# Nanobody mutants against RNA polymerase subunit sigma

The target is RNA polymerase subunit sigma from a Planctomycetota bacterium.

Target sequence: MVDPDVAAMLAFQRGDYDAFQDLVAAHTDSLISYFFFQCRDRQLAEDCCQDVWLKVFKSREDYQPRARFRTFLFRVARNHWIDRFRAQSRRPGETSLDADSEGSEPGGGPLGRIPSEGDDPETRALRSDAARIVARCLRRLPEEMREVYILAEIQELPYAEVAELLRIPVGTVKSRMFNAVRKLREITRGFDEES

Starting nanobody, numbered sequentially: EVQLQASGGGFVQPGGSLRLSCAASGYTFGILYMGWFRQAPGKEREFVSAIRTSGSSSTYYADSVKGRFTISRDNSKNTVYLQMNSLRAEDTATYYCAPSLFPFGPDLNGLFGYWGQGTQVTVSS

The predicted pose of the binder on its target:
Amino acid sequence: MVDPDVAAMLAFQRGDYDAFQDLVAAHTDSLISYFFFQCRDRQLAEDCCQDVWLKVFKSREDYQPRARFRTFLFRVARNHWIDRFRAQSRRPGETSLDADSEGSEPGGGPLGRIPSEGDDPETRALRSDAARIVARCLRRLPEEMREVYILAEIQELPYAEVAELLRIPVGTVKSRMFNAVRKLREITRGFDEES
Amino acid sequence: EVQLQASGGGFVQPGGSLRLSCAASGYTFGILYMGWFRQAPGKEREFVSAIRTSGSSSTYYADSVKGRFTISRDNSKNTVYLQMNSLRAEDTATYYCAPSLFPFGPDLNGLFGYWGQGTQVTVSS
Repeated sequence: MVDPDVAAMLAFQRGDYDAFQDLVAAHTDSLISYFFFQCRDRQLAEDCCQDVWLKVFKSREDYQPRARFRTFLFRVARNHWIDRFRAQSRRPGETSLDADSEGSEPGGGPLGRIPSEGDDPETRALRSDAARIVARCLRRLPEEMREVYILAEIQELPYAEVAELLRIPVGTVKSRMFNAVRKLREITRGFDEES
Repeated sequence: EVQLQASGGGFVQPGGSLRLSCAASGYTFGILYMGWFRQAPGKEREFVSAIRTSGSSSTYYADSVKGRFTISRDNSKNTVYLQMNSLRAEDTATYYCAPSLFPFGPDLNGLFGYWGQGTQVTVSS
């Protein structure tokens, strides 16, 4: 039986754009979360999410269903993050009020900006506070540990799929996860002491 | 304000079993984990177990309880349970439930003051 999201992507490939909108609705929150935990900047995370969906849209004719849709999607997202980080030569989460005030595409792309719907403001605010604390802790991890934690624990990809996505052995995924948890325990102890 | 009510403690002989319950006033936090923590007299509070509250029902255990304790949840009742089997004297403690940011802690009660009443578990001959 084909993954329902794979079936939707194949329907989109044949011209069913409602199927694409269903994929966007189902997966945008997790994509924004992925980018937010990389950069701790909600606007940058939303922009990266839009860029990923644009890439999926533009390359739809080349799509082949070789993996679960979520694994494919996060591979696109990770490659986008790497390309953008390298191209801009900026630390994730850094912002400038002056030079970057010319946000030139406020929803002007082919798909427009897709809002996060279904959450009331109070639920969104609470989720944002917890997410900011988690992101602060994750930033203190080495990048390779943070990447595994985000994909395996937060996004719940199986270790085998994380290994395939990152092109590392499953044993390395397991050891990075173990070390990430150990370091996070140390980090969170320090937060309590600073209070 | 959120109320977290832990119950089900009691006296039991070594090797016995108990089942703890934690009822929450709504599942309103959007927090990923609910956890069990315990504090024995003269010791610091320690992590016991956690369960993911959104997405999958992934479970996490401290090494000292792995294989003996089982955490579970009933989303329709917004309740988390801790089944404790093969109890030992060192399991004697007051047990608390609390939301958590990570599967191992820190508990949010320490950060935001969400401690409810604990339930006493005493394992003795």

All structures and binding changes here are computational predictions, not laboratory measurements.

## D to N at position 107

This mutant is predicted to bind more tightly than the starting design. In CDR3, D107 has no stable contact, whereas N107 rests against target D192 and hydrogen bonds to it. Removing a negative charge plausibly eases that approach. The pose moves, adding nonpolar contacts with target L126 and F191 but costing binder S56 a backbone hydrogen bond. The mutant becomes the reference, the best design so far.

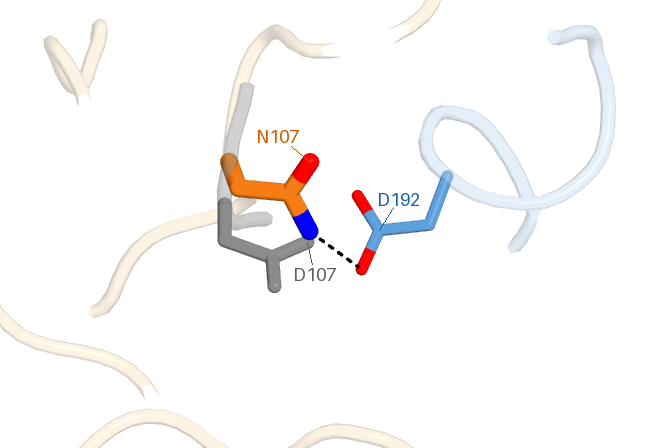
D to N at position 107 beside target D192, with the old side chain gray, the new one orange and target residues blue. Only one of the repeated predictions is pictured each time, with dashes for its possible hydrogen bonds; the text counts only contacts that most of the models share.

## F to Y at position 29, L to Y at 101, F to Y at 104

Following these mutations, the modelled complex is much less stable. CDR1 residue 29 loses its faint contact with target R127. In CDR3, residue 101 keeps target A130 and V134 but loses I133, while 104 keeps V181 but loses L184 and R185. Hydroxyl groups may suit these largely nonpolar helical surfaces poorly.

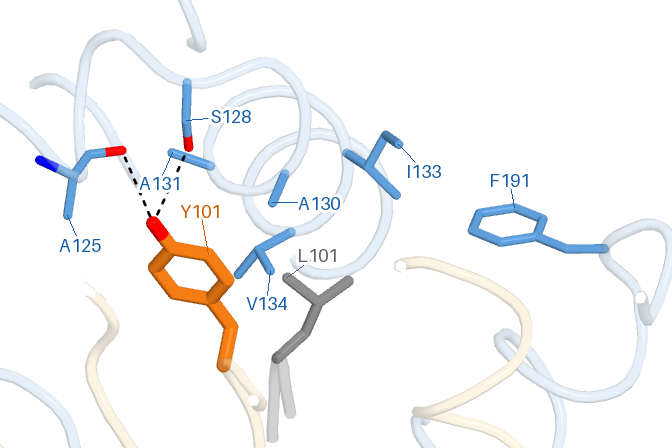
L to Y at position 101, near target A130, I133 and V134.

## Y to R at position 33

Swap in arginine and the nanobody ends up a far weaker predicted binder. Y33 in CDR1 hydrogen bonds to target E153, but the mutant has no reliable pose. A complementary charge apparently cannot replace the tyrosine's shape and hydroxyl.

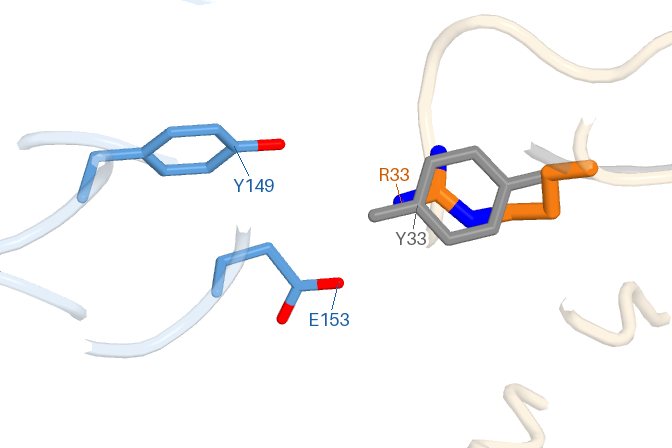
Y to R at position 33, overlaid on the reference pose near target Y149 and E153.

## I to R at position 31, S to R at 58

With both arginines, the nanobody is expected to bind about equally well. CDR1 residue 31 gives up a marginal contact with target A130. In CDR2, S58 only grazes target E156, while R58 forms a salt bridge with E153 and a hydrogen bond to the A152 backbone. These bring no net gain, and the reference stays.

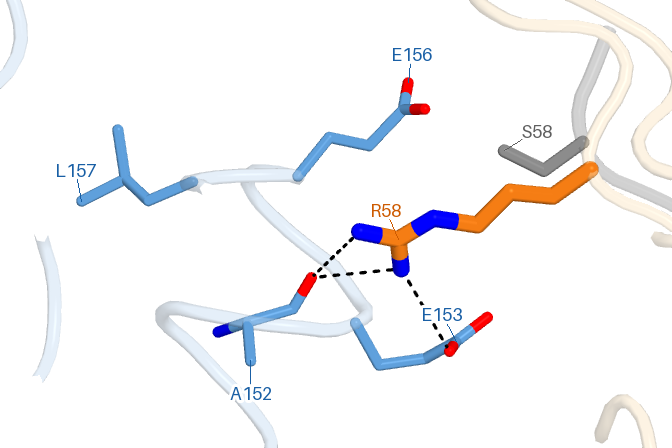
S to R at position 58, near target A152, E153 and E156.

## S to K at position 58, P to T at 106

This mutant is predicted to be tighter than the reference. K58 forms a salt bridge with target E153. In CDR3, T106 keeps the proline's contact with target T188 but loses F191, which binder L108 picks up as the pose adjusts. Binder S56 also regains its backbone bond to target E156. Either mutation could account for the gain, and both enter the reference.

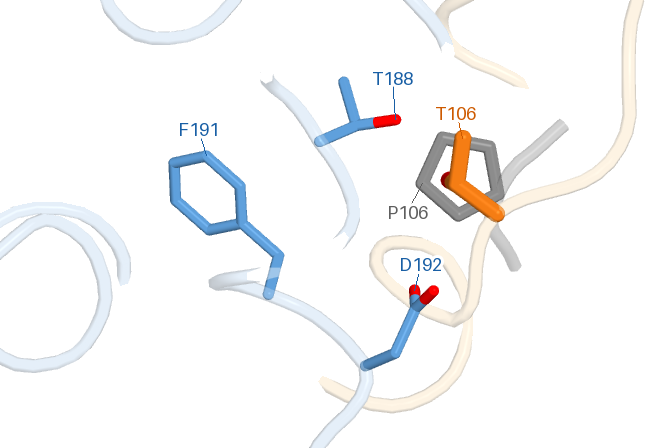
P to T at position 106, near target T188, F191 and D192.

## N to G at position 109

Following this mutation, the computed complex is about equally stable. Neither residue at this CDR3 position holds a lasting target contact, so the side chain seems dispensable, although the pose moves. The reference is unchanged.

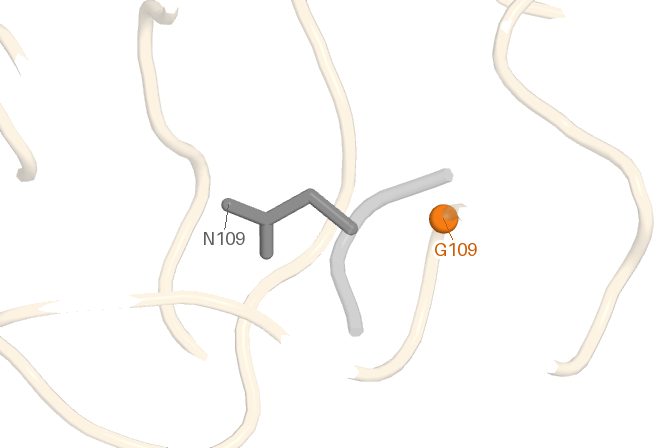
N to G at position 109, with no target residue close enough to draw.

## L to R at position 101, L to A at 108

Swap in this pair and predicted binding weakens. R101 still lies against target A130, I133 and V134, but placing a charge on that nonpolar patch may be costly. A108 loses the leucine's contacts with target T188 and F191 and only brushes D192. The two effects cannot be separated.

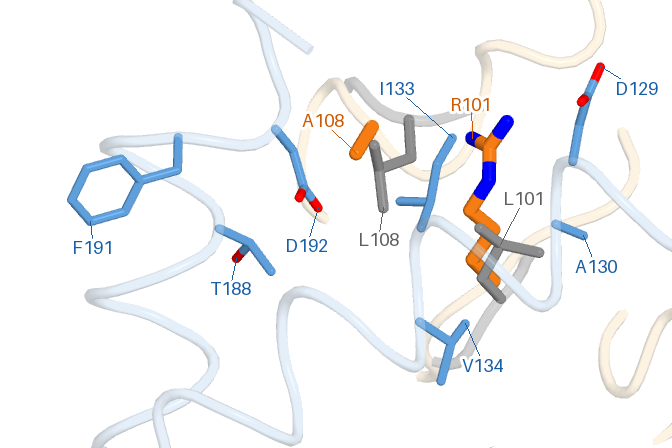
L to R at position 101 and L to A at 108, near target I133, V134, T188 and F191.

## G to T at position 55, P to T at 103, F to W at 104

If these mutations are made, the nanobody is expected to bind far worse. In the reference, G55 in CDR2 skims target E156, P103 skims Y149 and E153, and F104 covers V181, L184 and R185. The mutant has no dependable pose. Glycine and proline often set loop shape, so replacing them may matter despite their light contacts.

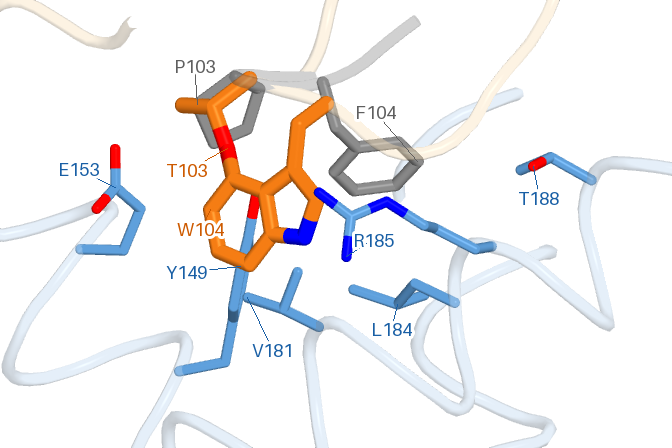
F to W at position 104 and P to T at 103, overlaid on the reference pose near target Y149, V181 and L184.

## S to L at position 56

This mutant is predicted to be on par with the reference. In CDR2, the serine's hydrogen bonds to target E156 give way to simple packing, and binder R52 loses its salt bridge with target E153. Those bonds appear replaceable here, but the mutation is not kept.

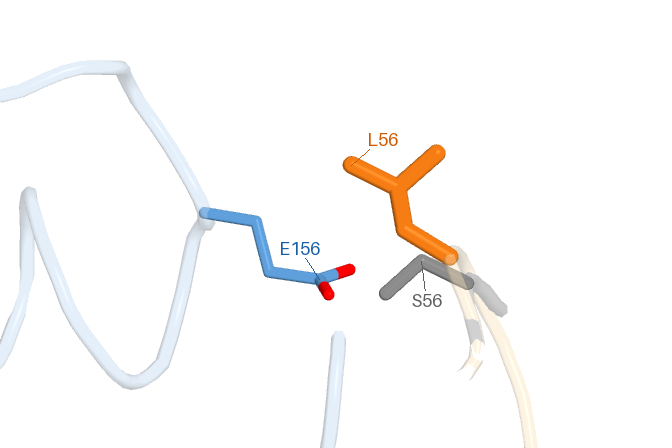
S to L at position 56 beside target E156, with the old binder overlaid on the new pose.

## L to M at position 101, F to I at 102

Following these mutations, the modelled complex is much less stable and adopts a different pose. M101 leaves target A130 and I133 and moves toward C137 and L184, which F102 covered along with V134 and T188. I102 instead meets target V181 and R185. Hydrophobic character alone seems insufficient for this part of CDR3.

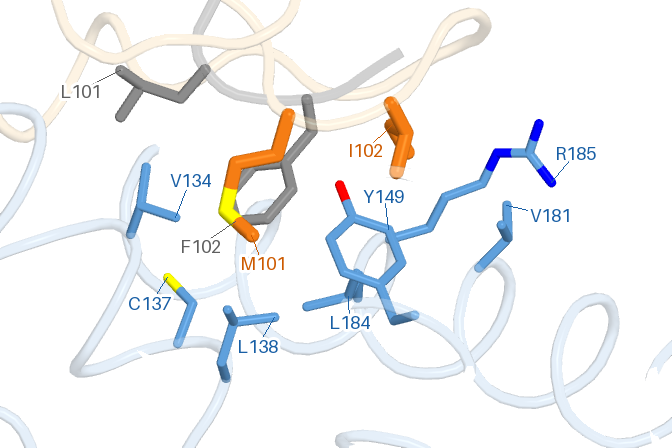
L to M at position 101 and F to I at 102, near target V134, C137, V181 and L184.

## R to V at position 52, L to Q at 108

Swap in these residues and the result is a weaker predicted binder. R52 in CDR2 forms salt bridges with target E153 and E156 and hydrogen bonds to the backbone of E153 and I154. The short, uncharged valine hardly reaches E156, a plausible source of the loss. Q108 also trades target T188 and F191 for D192.

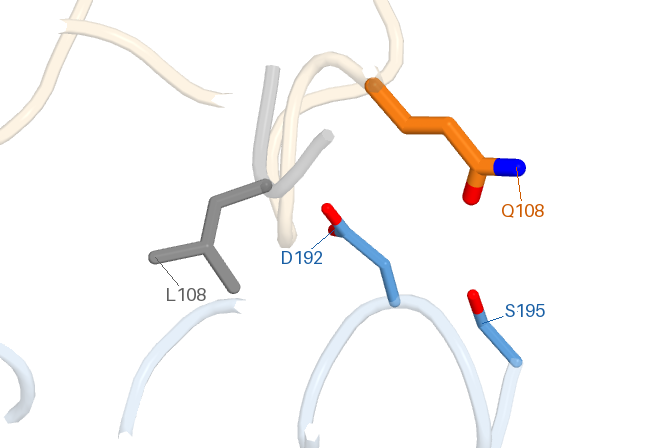
L to Q at position 108 near target D192 and S195, with the old binder overlaid on the new pose.

## R to Y at position 52, F to V at 104

With this pair, the nanobody is expected to bind far worse, and no trustworthy pose emerges. Tyrosine cannot supply the charge that R52 offers target E153 and E156, and valine has less surface than F104 to lay across V181, L184 and R185. Either could contribute.

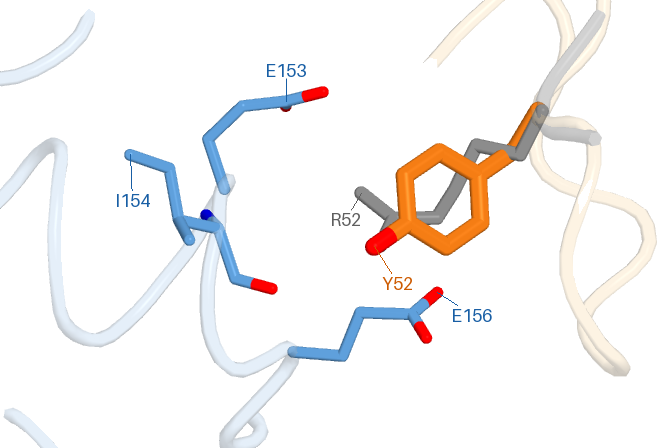
R to Y at position 52, overlaid on the reference pose near target E153, I154 and E156.

## F to I at positions 102 and 112

This mutant is predicted to be much looser than the reference. I102 keeps target L184 but exchanges V134, C137 and T188 for Y149, V181 and R185. Further along CDR3, residue 112 loses target A130 and just reaches I133. Binder K58 and Y60 both lose their bonds to target E153, suggesting that the rings help position the wider interface.

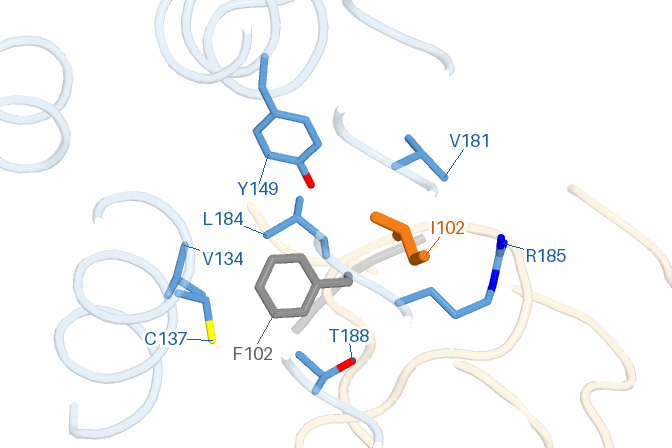
F to I at position 102, near target V134, C137, Y149 and L184.

## L to W at position 101, F to L at 102

Following these mutations, the computed complex is far less stable. W101 retains only target V134, while L102 loses the phenylalanine's packing and merely grazes Y149 and T188. Reversing the order of aliphatic and aromatic side chains probably spoils the fit.

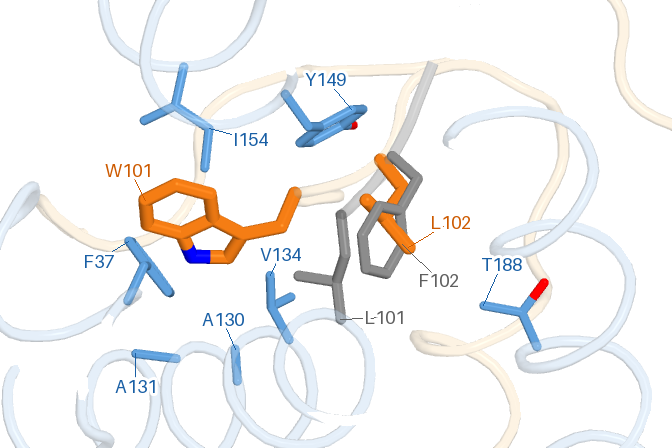
L to W at position 101 and F to L at 102, near target A130, V134, Y149 and T188.

## Y to N at position 33, S to I at 56, P to R at 103

Swap in all three and predicted binding falls sharply, leaving no reliable pose. The mutations remove the side chains that hydrogen bond to target E153 and E156, plus the CDR3 proline. Since leucine is tolerated at 56, positions 33 and 103 are the likelier causes.

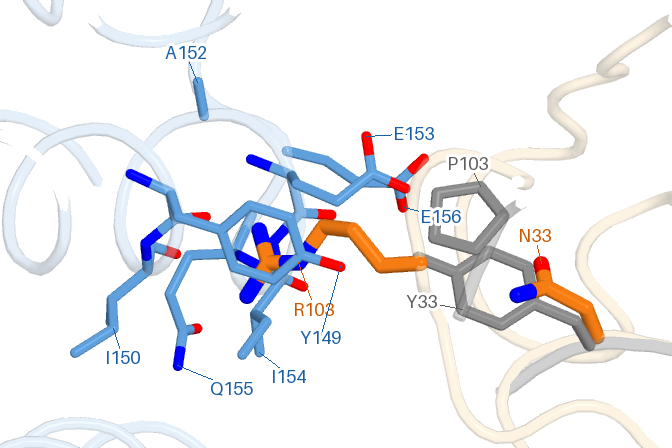
P to R at position 103 and Y to N at 33, overlaid on the reference pose near target Y149 and E153.

## F to W at position 104

With tryptophan alone, the nanobody is expected to bind about equally well. W104 keeps target V181, L184 and R185, adds Y149 and hydrogen bonds to T188. The larger ring fits without a clear gain and is not kept. This suggests that its earlier combination suffered from the threonines at 55 and 103.

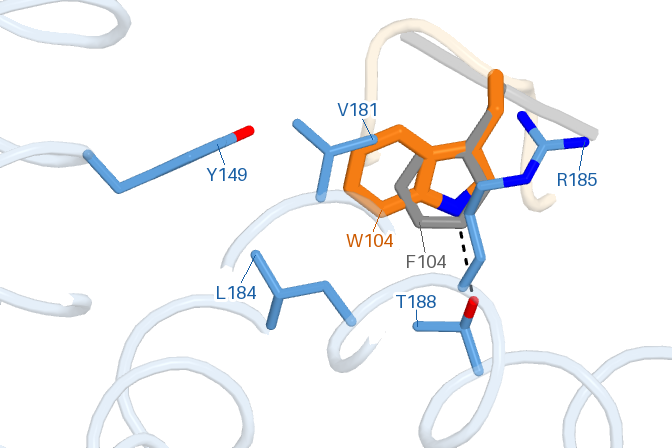
F to W at position 104 near target Y149, L184 and T188, with the old binder overlaid on the new pose.

## I to F at position 31, L to S at 108, N to G at 109

This mutant is predicted to be tighter than the reference. F31 sits firmly against target A130, which isoleucine only skims. S108 gives up target T188 and F191, and G109 still makes no steady contact. As the pose moves, binder L111 takes up target F191 and binder F102 gains Y149, perhaps compensating. No single mutation can be credited, and all three are kept.

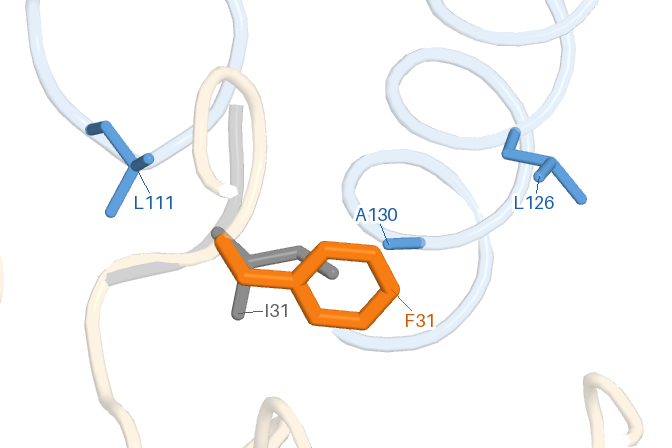
I to F at position 31 near target L111, L126 and A130, with the old binder overlaid on the new pose.

## The final design

This last mutant is the best overall, with a confidently modelled interface and far stronger predicted binding than the start. It carries the new residues F31, K58, T106, N107, S108 and G109.

Final sequence: EVQLQASGGGFVQPGGSLRLSCAASGYTFGFLYMGWFRQAPGKEREFVSAIRTSGSSKTYYADSVKGRFTISRDNSKNTVYLQMNSLRAEDTATYYCAPSLFPFGTNSGGLFGYWGQGTQVTVSS

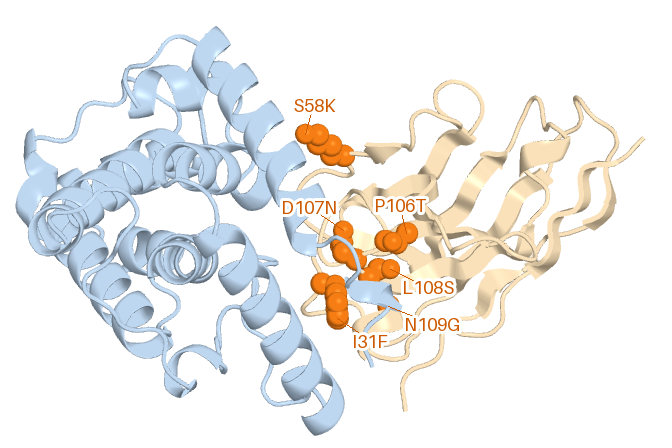
The final complex, with the target pale blue, the binder pale orange and mutated side chains as orange spheres.

## What the target wants

The predictions favor a shape-matched hydrophobic CDR3 against the target's helices. Binder L101 covers target A130, I133 and V134, and binder F102 spans V134, C137, Y149, L184 and T188. Position 104 takes phenylalanine or tryptophan against target V181, L184 and R185. Binder F112 meets target L126 and I133, with F31 nearby on A130.

At target E153 and E156, they favor positive charges and hydrogen bond donors: binder R52, K58, Y33 and Y60. Near target D192, neutral asparagine at 107 is preferred to aspartate. Positions 56 and 109 are more forgiving, and 108 can be small in the right combination.

The predictions argue against arginine at 33 and against replacing R52, L101, F102 or P103, although those four are only ever changed alongside other residues.